# Shaping an antibody Fv against a STAS domain protein

## The target and its site

The target is a STAS domain-containing protein from Thermomonosporaceae, and the sequence used here may be a single domain of it. The site combines helical surfaces with a loop and the strand that follows it.

Target sequence: MGSVTPLILEPLAGRPGLKVAGEINVSNRTAWTGTLEQLARSEPEIHLEMSGLRMVDAGGAAAVAVTAQRLTPRGRVVLHDPPPALCRILDLLWPEAAGIEVTGR

Starting antibody Fv: VH: EVQLVESGGGLVQPGGSLRLSCATSGFTFSDASFSWVRQPPGKALEWLGFIYRKVFFYTTEYSASVKGRFSISRDNSQSILYLQMNTLRAEDSATYYCARRFNPEKEKEYWGQGTSVTVSS VL: DIVMTQSPSSLAVSAGEKVTMSCKSSQSVFLGGMPINLLAWYQQKPGQSPKLLIYWASNRASGVPDRFTGSGSGTDFTLTINGVQAEDLAVYYCKQDYKGQTFGGGTKLELK

A model of the two together, with the target as the first chain:
């Protein structure tokens, strides 16, 4: 029995980035990727507050990695309290990628 | 040239402790994640645990078989990985390897040569 | 834990023959969102450390000869050696990296 958990993206107050909650999966990949791309066009440092993110697949993790690569060397993506699954996927698939910072541990 | 070299193996009594070292060179140590793997004589490889790189706060994971008895740490200033083994048992006798996590961009995985541990009275 | 079961435990072949060996996982190791199976194959010769042959089920690692082919998806995986050579005598291990890491029990390849 499956359930649908929406992806919730809200702008952060006081800095460029998003509060991210729910699930990142194939049904919302385009919205997720597009939002990150839009931020990366205008912001050198992107903050993602992820304490409410319950699930992320490899495609969702790829969007983070690609965004970070685009921002280097002058910028980065900062992950606040990311789910362990995201960290594992990033380490498995992009073990030496630049431009990702993790905080909140 | 990337190198990993284990040391610190030897003979130890049951219930004892031993710390293994993995000296590394040829890459930026703080940007790498590592595993410890063992192989008892004539038997299969067994993963023991993992330590993440700097960006993930060097957190660790352990197999159920060693959790609570073994701990993985790293000295990022000296580029040395450690395996602390406590409450050793006869079944911990094995060759112990360190390995740097696979990098799909380079299509390579680096292992040390191994160091032998024998737990015996 | 994900259990990895390899078969056969050993086999003997003549030089030049085609060899297949099996690795089955107790759970899928397919990483959703990308078509990646977190399954690797290793070769270990006597007295040596393991050497990565195949990553993500079907990709040859750097320097691995074309005679080595990995295949499969989900829970069922195969390593094929097309035209076995003397230097291929080893024990072959599969490993999953989906949830922790687990090696299979190995398949020993011998020459007749």
């Amino acid at each position: 029995m499956g359930s649908v958990t929406p992806l919730i993206l809200e702008p952060l107050a006081g800095r460029p980035g998003l509060k991210v909650a729910g699930e990142i999966n194939v049904s919302n990949r385009t919205a997720w990727t597009g939002t990150l791309e839009q931020l990366a066009r205008s912001e050198p440092e992107i903050h993602l507050e992820m304490s409410g993110l319950r699930m992320v697949d490899a495609g969702g993790a790829a969007a983070v990695a690609v965004t970070a690569q685009r921002l280097t060397p002058r910028g980065r993506v900062v992950l606040h309290d990311p789910p362990p699954a995201l960290c594992r996927i990033l380490d498995l698939l992009w073990p030496e990628a630049a431009g990702i910072e993790v905080t909140g541990r | 040239e990337v190198q990993l070299v284990e040391s610190g193996g030897g003979l130890v009594q049951p219930g004892g402790s031993l710390r293994l070292s993995c000296a590394t060179s040829g890459f930026t140590f703080s940007d790498a994640s590592f595993s410890w793997v063992r192989q008892p004589p004539g038997k299969a490889l067994e993963w023991l645990g993992f330590i993440y790189r700097k960006v993930f706060f060097y957190t660790t994971e352990y197999s159920a078989s060693v959790k609570g008895r073994f701990s993985i740490s790293r000295d990022n200033s000296q580029s040395i990985l450690y395996l602390q083994m406590n409450t050793l048992r006869a079944e911990d006798s094995a060759t112990y390897y360190c390995a740097r996590r696979f990098n799909p961009e380079k299509e390579k995985e680096y292992w040390g040569q191994g160091t032998s541990v024998t737990v015996s009275s | 834990d994900i259990v990895m079961t390899q078969s056969p435990s050993s086999l003997a072949v003549s030089a030049g023959e085609k060899v297949t060996m099996s690795c089955k996982s107790s759970q899928s190791v397919f990483l959703g969102g990308m078509p990646i199976n977190l399954l690797a194959w290793y070769q270990q010769k006597p007295g040596q450390s393991p050497k990565l042959l195949i990553y993500w089920a079907s990709n040859r690692a750097s320097g691995v000869p074309d005679r080595f082919t990995g295949s499969g998806s989900g829970t069922d995986f195969t390593l094929t050696i097309n035209g076995v050579q003397a230097e291929d005598l080893a024990v072959y291990y599969c490993k999953q990296d989906y949830k922790g890491q687990t090696f299979g029990g190995g398949t020993k390849l011998e020459l007749k």

Numbering is sequential along each chain and follows no antibody scheme. Binder residues are labelled heavy-chain or light-chain, and all others belong to the target. Structures and the interface scores behind each outcome are predictions, unconfirmed by experiment.

At the centre of the site, a target helix presents charged R88 and D91 beside nonpolar L92 and L93. In the starting design, the heavy-chain loops surround D91 and reach along P95 and E96 to the strand carrying V102. The light-chain loops cover A58 and L93 and hold R88. Each round makes an edit to the reference, meaning the best design so far.

## CDR-H3 and CDR-L1

Round 1 makes the heavy-chain edit R101K, which ranks worse than the starting reference. The arginine, in CDR-H3, forms a salt bridge with target D91 and lies against D91 and L92, although it is also near the like charge of R88. With lysine, the complex is not confidently placed. Positive charge alone seems insufficient, perhaps because lysine lacks the reach and flat guanidinium group of arginine.

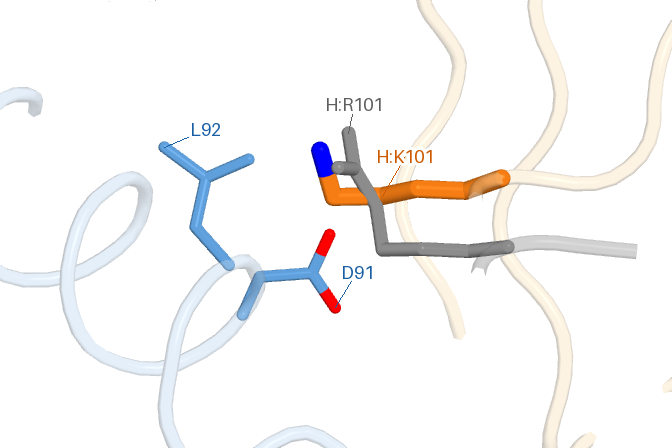
Heavy-chain R101K is shown with the old side chain in gray, the new one in orange, and target D91 and L92 in blue. Dashes in these pictures mark polar contacts in a single prediction; the text follows the consensus of the predictions, so the two can differ.

In round 2, light-chain L38F underperforms in silico. The leucine, in CDR-L1, only grazes target L92, and the phenylalanine variant has no dependable predicted arrangement. A larger ring might crowd this spot or disturb neighbouring loops, but so faint an original contact explains little. Leucine stays.

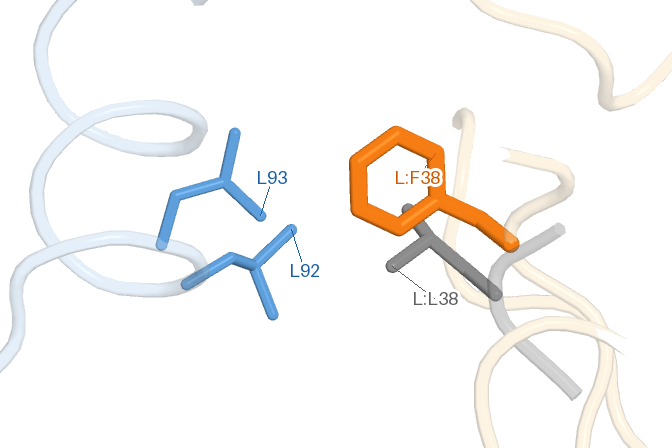
Light-chain L38F is shown beside target L92 and L93.

Round 3 tries light-chain M34F, and the variant is inferior by the score. The CDR-L1 methionine rests against target A58 and W94, whereas phenylalanine leaves the docking uncertain. Both side chains are nonpolar, which points to shape: a broad, rigid ring may not fit where an aliphatic chain does.

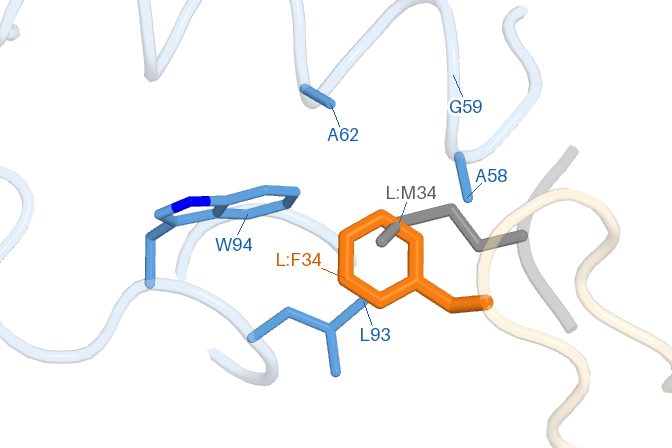
Light-chain M34F appears with target A58, G59, A62, L93 and W94.

Heavy-chain R101E, in round 4, ranks worse. It replaces the salt-bridge partner of target D91 with another acid, and no reliable pose emerges. Although glutamate removes the like-charge pairing with target R88, the arginine's fit against D91 and L92 apparently matters more. The starting design remains the reference.

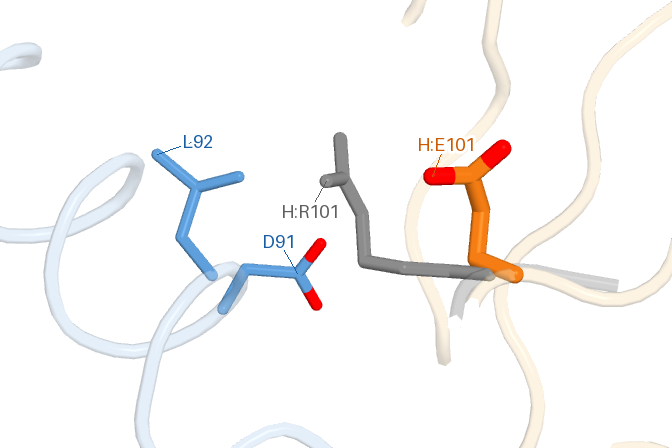
Heavy-chain R101E is laid onto the earlier design's pose, beside target D91 and L92.

Round 5 introduces light-chain M34L, which ranks far better and becomes the reference. Methionine lay against target A58 and W94, while leucine lies against A58 and G59. Elsewhere, the salt bridge from heavy-chain framework E61 to target R88 disappears.

Alanine and glycine leave a shallow surface on a helix, and a compact, branched leucine plausibly suits it better than flexible methionine or bulky phenylalanine. Read with round 3, this shows how differently nonpolar side chains can fare at one position.

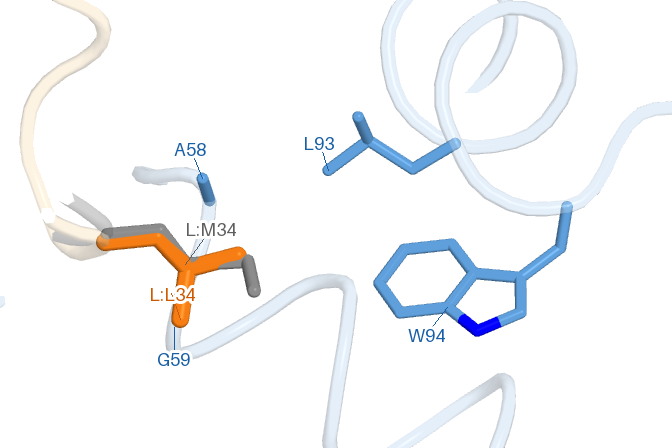
Light-chain M34L appears with target A58, G59, L93 and W94.

## The loops facing target D91, A58 and E96

In round 6, heavy-chain R53F is far inferior by the score to the new reference. This CDR-H2 arginine forms a salt bridge with target D91, donates hydrogen bonds to the backbone of W94 and P95, and rests on P95. Phenylalanine could in principle cover a proline, but it can supply none of those polar links, and the variant cannot be placed with confidence.

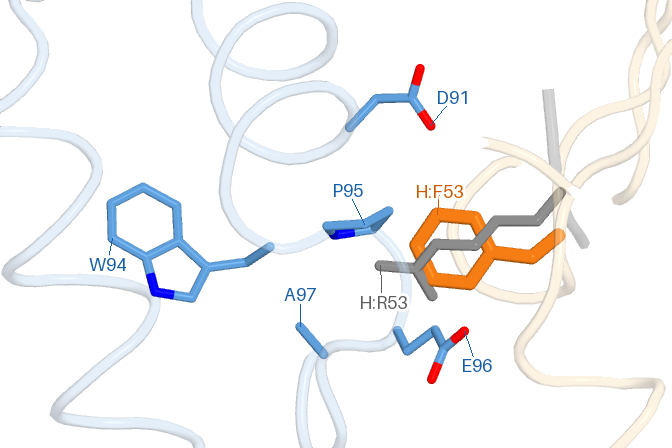
Heavy-chain R53F is shown with target D91, W94, P95, E96 and A97.

Round 7 makes light-chain G33R, which underperforms by a wide margin in silico. The CDR-L1 glycine just brushes target R29, D57, A58 and G59, and with arginine the binding geometry is unresolved. There may be too little room for a long side chain, or R29 may repel it. Glycine may also permit the loop shape that lets light-chain G32 bond to the backbone of A58.

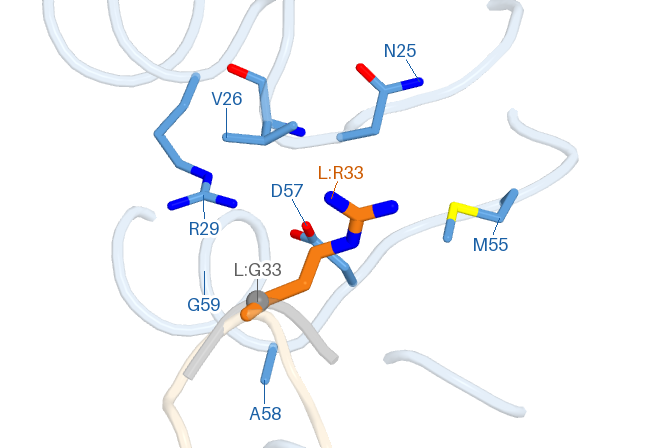
Light-chain G33R is laid onto the earlier design's pose, near target residues including R29, D57, A58 and G59.

Heavy-chain N103E, the edit in round 8, ranks far worse. The CDR-H3 asparagine sits against target P95 and hydrogen-bonds to E96, while the glutamate variant yields no trustworthy pose. An amide can donate a hydrogen bond to a carboxylate. A charged glutamate cannot, and it probably repels E96 as well.

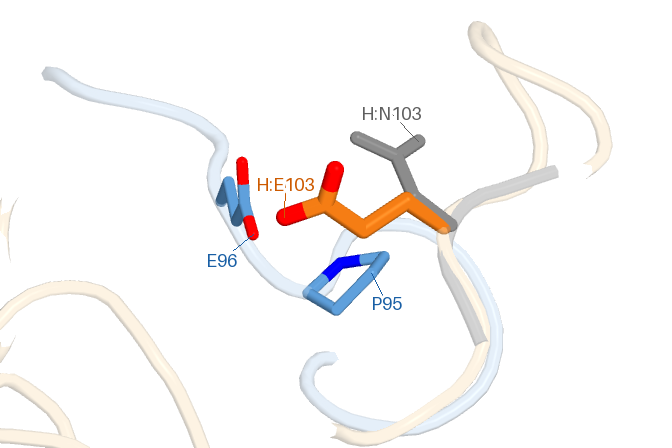
Heavy-chain N103E is laid onto the earlier design's pose, beside target P95 and E96.

Round 9 tests heavy-chain S33T, and the result is far inferior by the score. Threonine keeps the hydrogen bond that this CDR-H1 serine makes to target D91, but heavy-chain R101 no longer packs against that aspartate. The extra methyl group may disturb the close arrangement around D91, though the visible change is small for so large a drop.

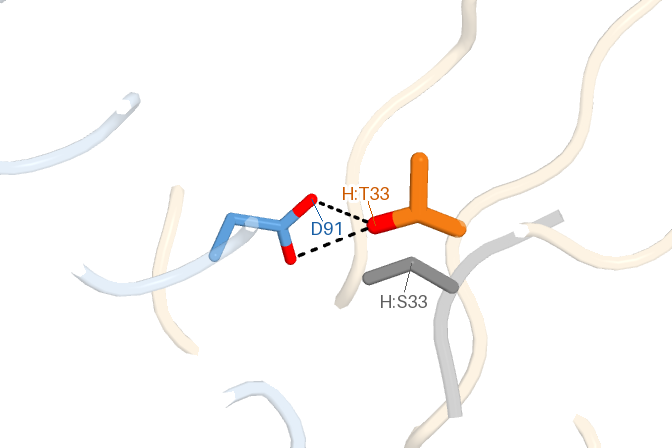
Heavy-chain S33T is shown beside target D91.

In round 10, heavy-chain S33H ranks far worse than the reference. An imidazole ring replaces the small hydroxyl bonded to target D91, and the prediction no longer settles on a clear complex. Both replacements for serine can form hydrogen bonds and both are larger, which suggests that space limits this position.

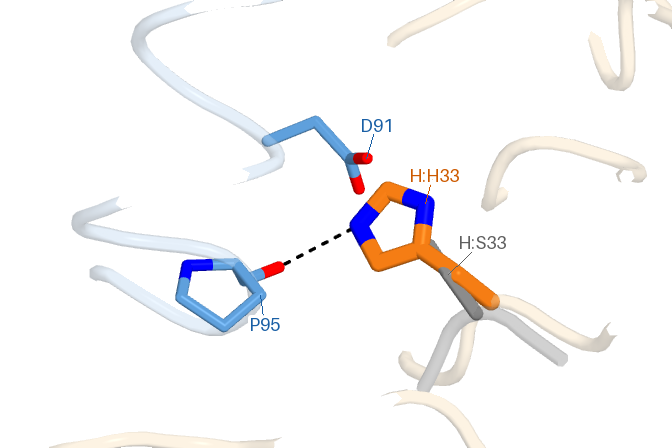
Heavy-chain S33H is shown with target D91 and P95.

## Around target R88 and D91

Round 11 makes light-chain Y98F, which ranks about level with the reference and is not carried forward. This CDR-L3 residue hydrogen-bonds to target R88 through its backbone, so the bond survives removal of the tyrosine hydroxyl. Packing is lost between heavy-chain V55 and target I100, and between heavy-chain R101 and target D91, at no evident cost. The latter loss also occurred in round 9, so it is unlikely to explain that result alone.

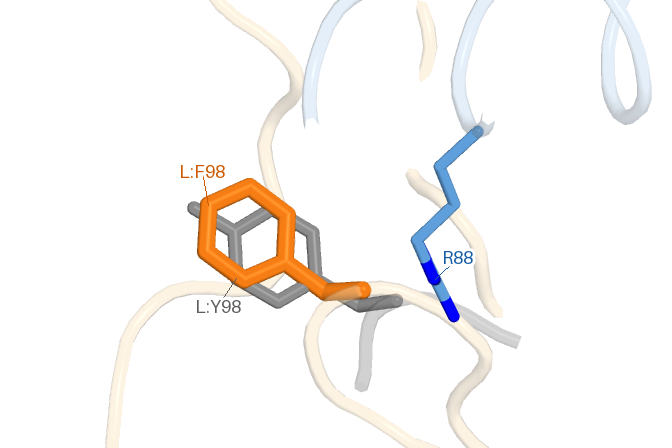
Light-chain Y98F is shown beside target R88.

With heavy-chain Y52E, in round 12, the design underperforms heavily in silico. The CDR-H2 tyrosine lies against target R88 and D91, and its replacement leaves no credible docking. Glutamate might seem a partner for R88, but it removes a broad packing surface and would bring negative charge close to D91.

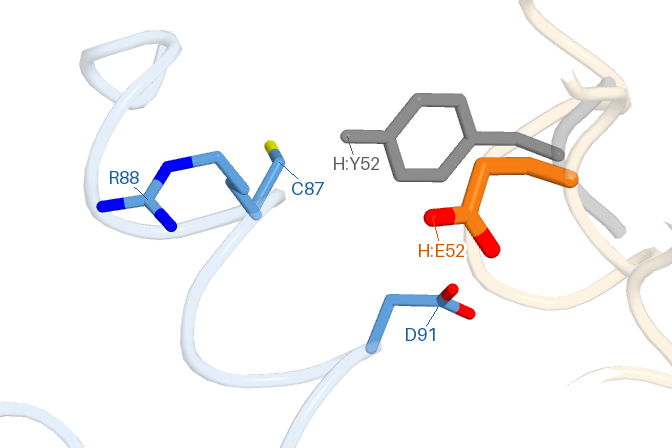
Heavy-chain Y52E is laid onto the earlier design's pose, near target C87, R88 and D91.

Round 13 brings heavy-chain R53K, which ranks far worse. Lysine preserves the salt bridge with target D91 and the hydrogen bond to the P95 backbone, but gives up the bond to the W94 backbone and the packing against P95. Other contacts go too: heavy-chain V55 with target I100, the salt bridge of heavy-chain R100 with E96, and light-chain D97 with L92. Light-chain L34 gains contact with W94.

Together with round 6, this suggests that the forked end of arginine ties the target's helix to its adjoining loop in a way that neither an amine nor an aromatic ring reproduces.

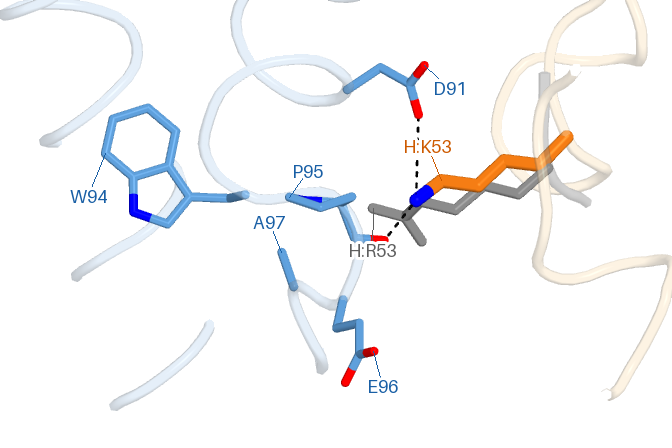
Heavy-chain R53K appears with target D91, W94, P95, E96 and A97.

In round 14, heavy-chain Y52L is far inferior by the score. Leucine touches target C87 and D91, where tyrosine touched R88 and D91. Heavy-chain R53 also loses its bond to the W94 backbone, and heavy-chain R101 its packing against D91. Since neither glutamate nor leucine substitutes well, the tyrosine ring may both cover the helix and help position the surrounding side chains.

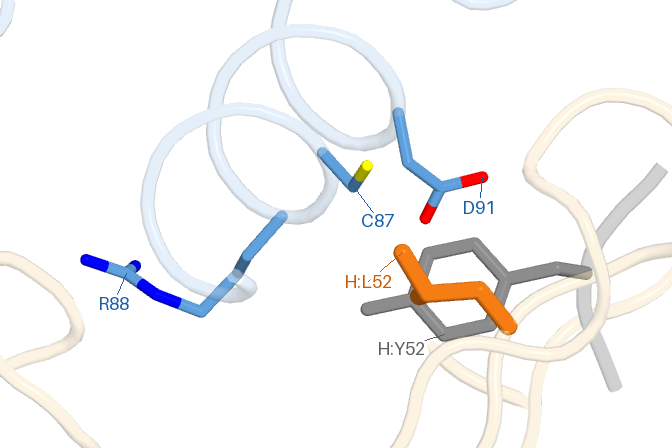
Heavy-chain Y52L is shown with target C87, R88 and D91.

## The CDR-H2 flank and CDR-H3

Round 15 tries heavy-chain Y58E, which outperforms the reference in silico and is kept alongside light-chain M34L. Neither tyrosine nor glutamate at this CDR-H2 position makes a persistent contact with the target. Heavy-chain V55 shifts from target I100 to E101, and heavy-chain N103 loses its hydrogen bond to E96. These contacts do not explain the gain, although an indirect effect on loop shape or overall charge is possible.

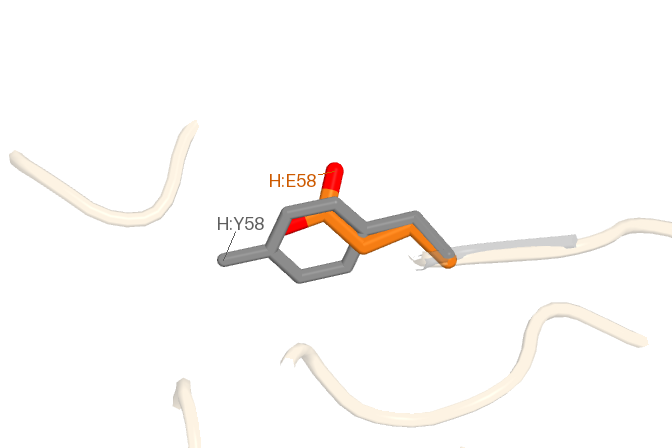
Heavy-chain Y58E is shown with no target residue close enough to be drawn.

Heavy-chain R101G, in round 16, ranks far worse. In the reference, the arginine forms its salt bridge with target D91 and lies against D91, L92 and P95, while glycine keeps no lasting contact. Heavy-chain F50 now meets D91 and heavy-chain E61 regains its salt bridge with R88, but light-chain Y98 loses its backbone bond to R88. The new contacts apparently cannot make up for the arginine's combination of charge and packing, in keeping with rounds 1 and 4.

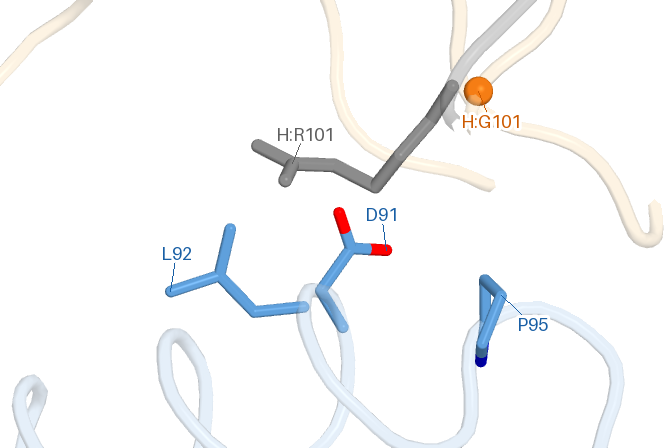
Heavy-chain R101G is shown with target D91, L92 and P95.

Round 17 makes heavy-chain F57H, which is superior by the score and becomes the reference. The CDR-H2 phenylalanine rested on target V102 and T103. Histidine gives up T103, still lies against V102, and adds a hydrogen bond to the V102 backbone. An exposed strand offers polar backbone groups as well as side chains, so a ring that can both pack and hydrogen-bond probably suits it better.

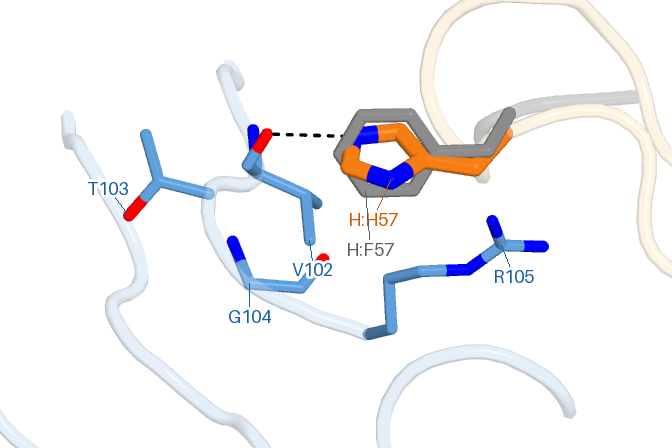
Heavy-chain F57H appears with target V102, T103, G104 and R105.

## The whole interface

The best design carries light-chain M34L with heavy-chain Y58E and F57H. It ranks far better than the start, and its interface is predicted with confidence.

Final antibody Fv: VH: EVQLVESGGGLVQPGGSLRLSCATSGFTFSDASFSWVRQPPGKALEWLGFIYRKVFHETTEYSASVKGRFSISRDNSQSILYLQMNTLRAEDSATYYCARRFNPEKEKEYWGQGTSVTVSS VL: DIVMTQSPSSLAVSAGEKVTMSCKSSQSVFLGGLPINLLAWYQQKPGQSPKLLIYWASNRASGVPDRFTGSGSGTDFTLTINGVQAEDLAVYYCKQDYKGQTFGGGTKLELK

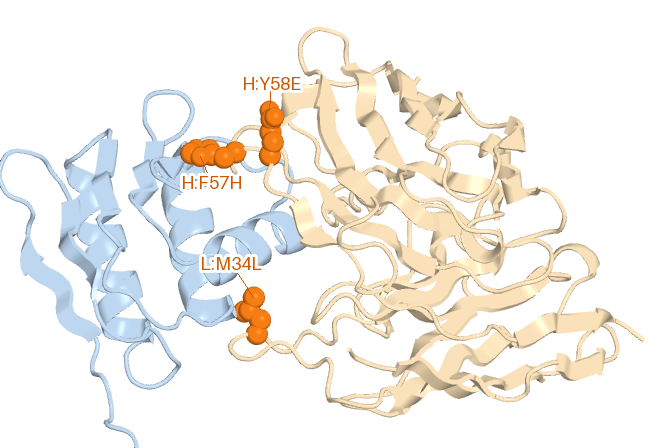
The whole final complex is shown with the target in pale blue, the binder in pale orange, and side chains that differ from the start as orange spheres.

The predictions favor a binder built around target D91, with a small hydroxyl at heavy-chain S33, an aromatic ring at heavy-chain Y52, and arginines at heavy-chain R53 and R101. Beside this core, target E96 pairs with positive heavy-chain R100 and K106 and with the amide of heavy-chain N103, whose hydrogen bond is present again in the final design. Target R88 is held by acidic light-chain D97 and the CDR-L3 backbone, where light-chain Y98 tolerates phenylalanine. Nonpolar cover comes from light-chain L31, I36 and W56 over target L93, and from heavy-chain F56 over C87, L90 and V102, though no edit tests these positions.

At the edges, the predictions favor leucine at light-chain position 34 against target A58, histidine at heavy-chain position 57 against the V102 backbone, and, for unclear reasons, glutamate at heavy-chain position 58. They disfavor acids facing target D91 or E96, lysine in place of either core arginine, and added bulk at heavy-chain position 33 or light-chain positions 33, 34 and 38.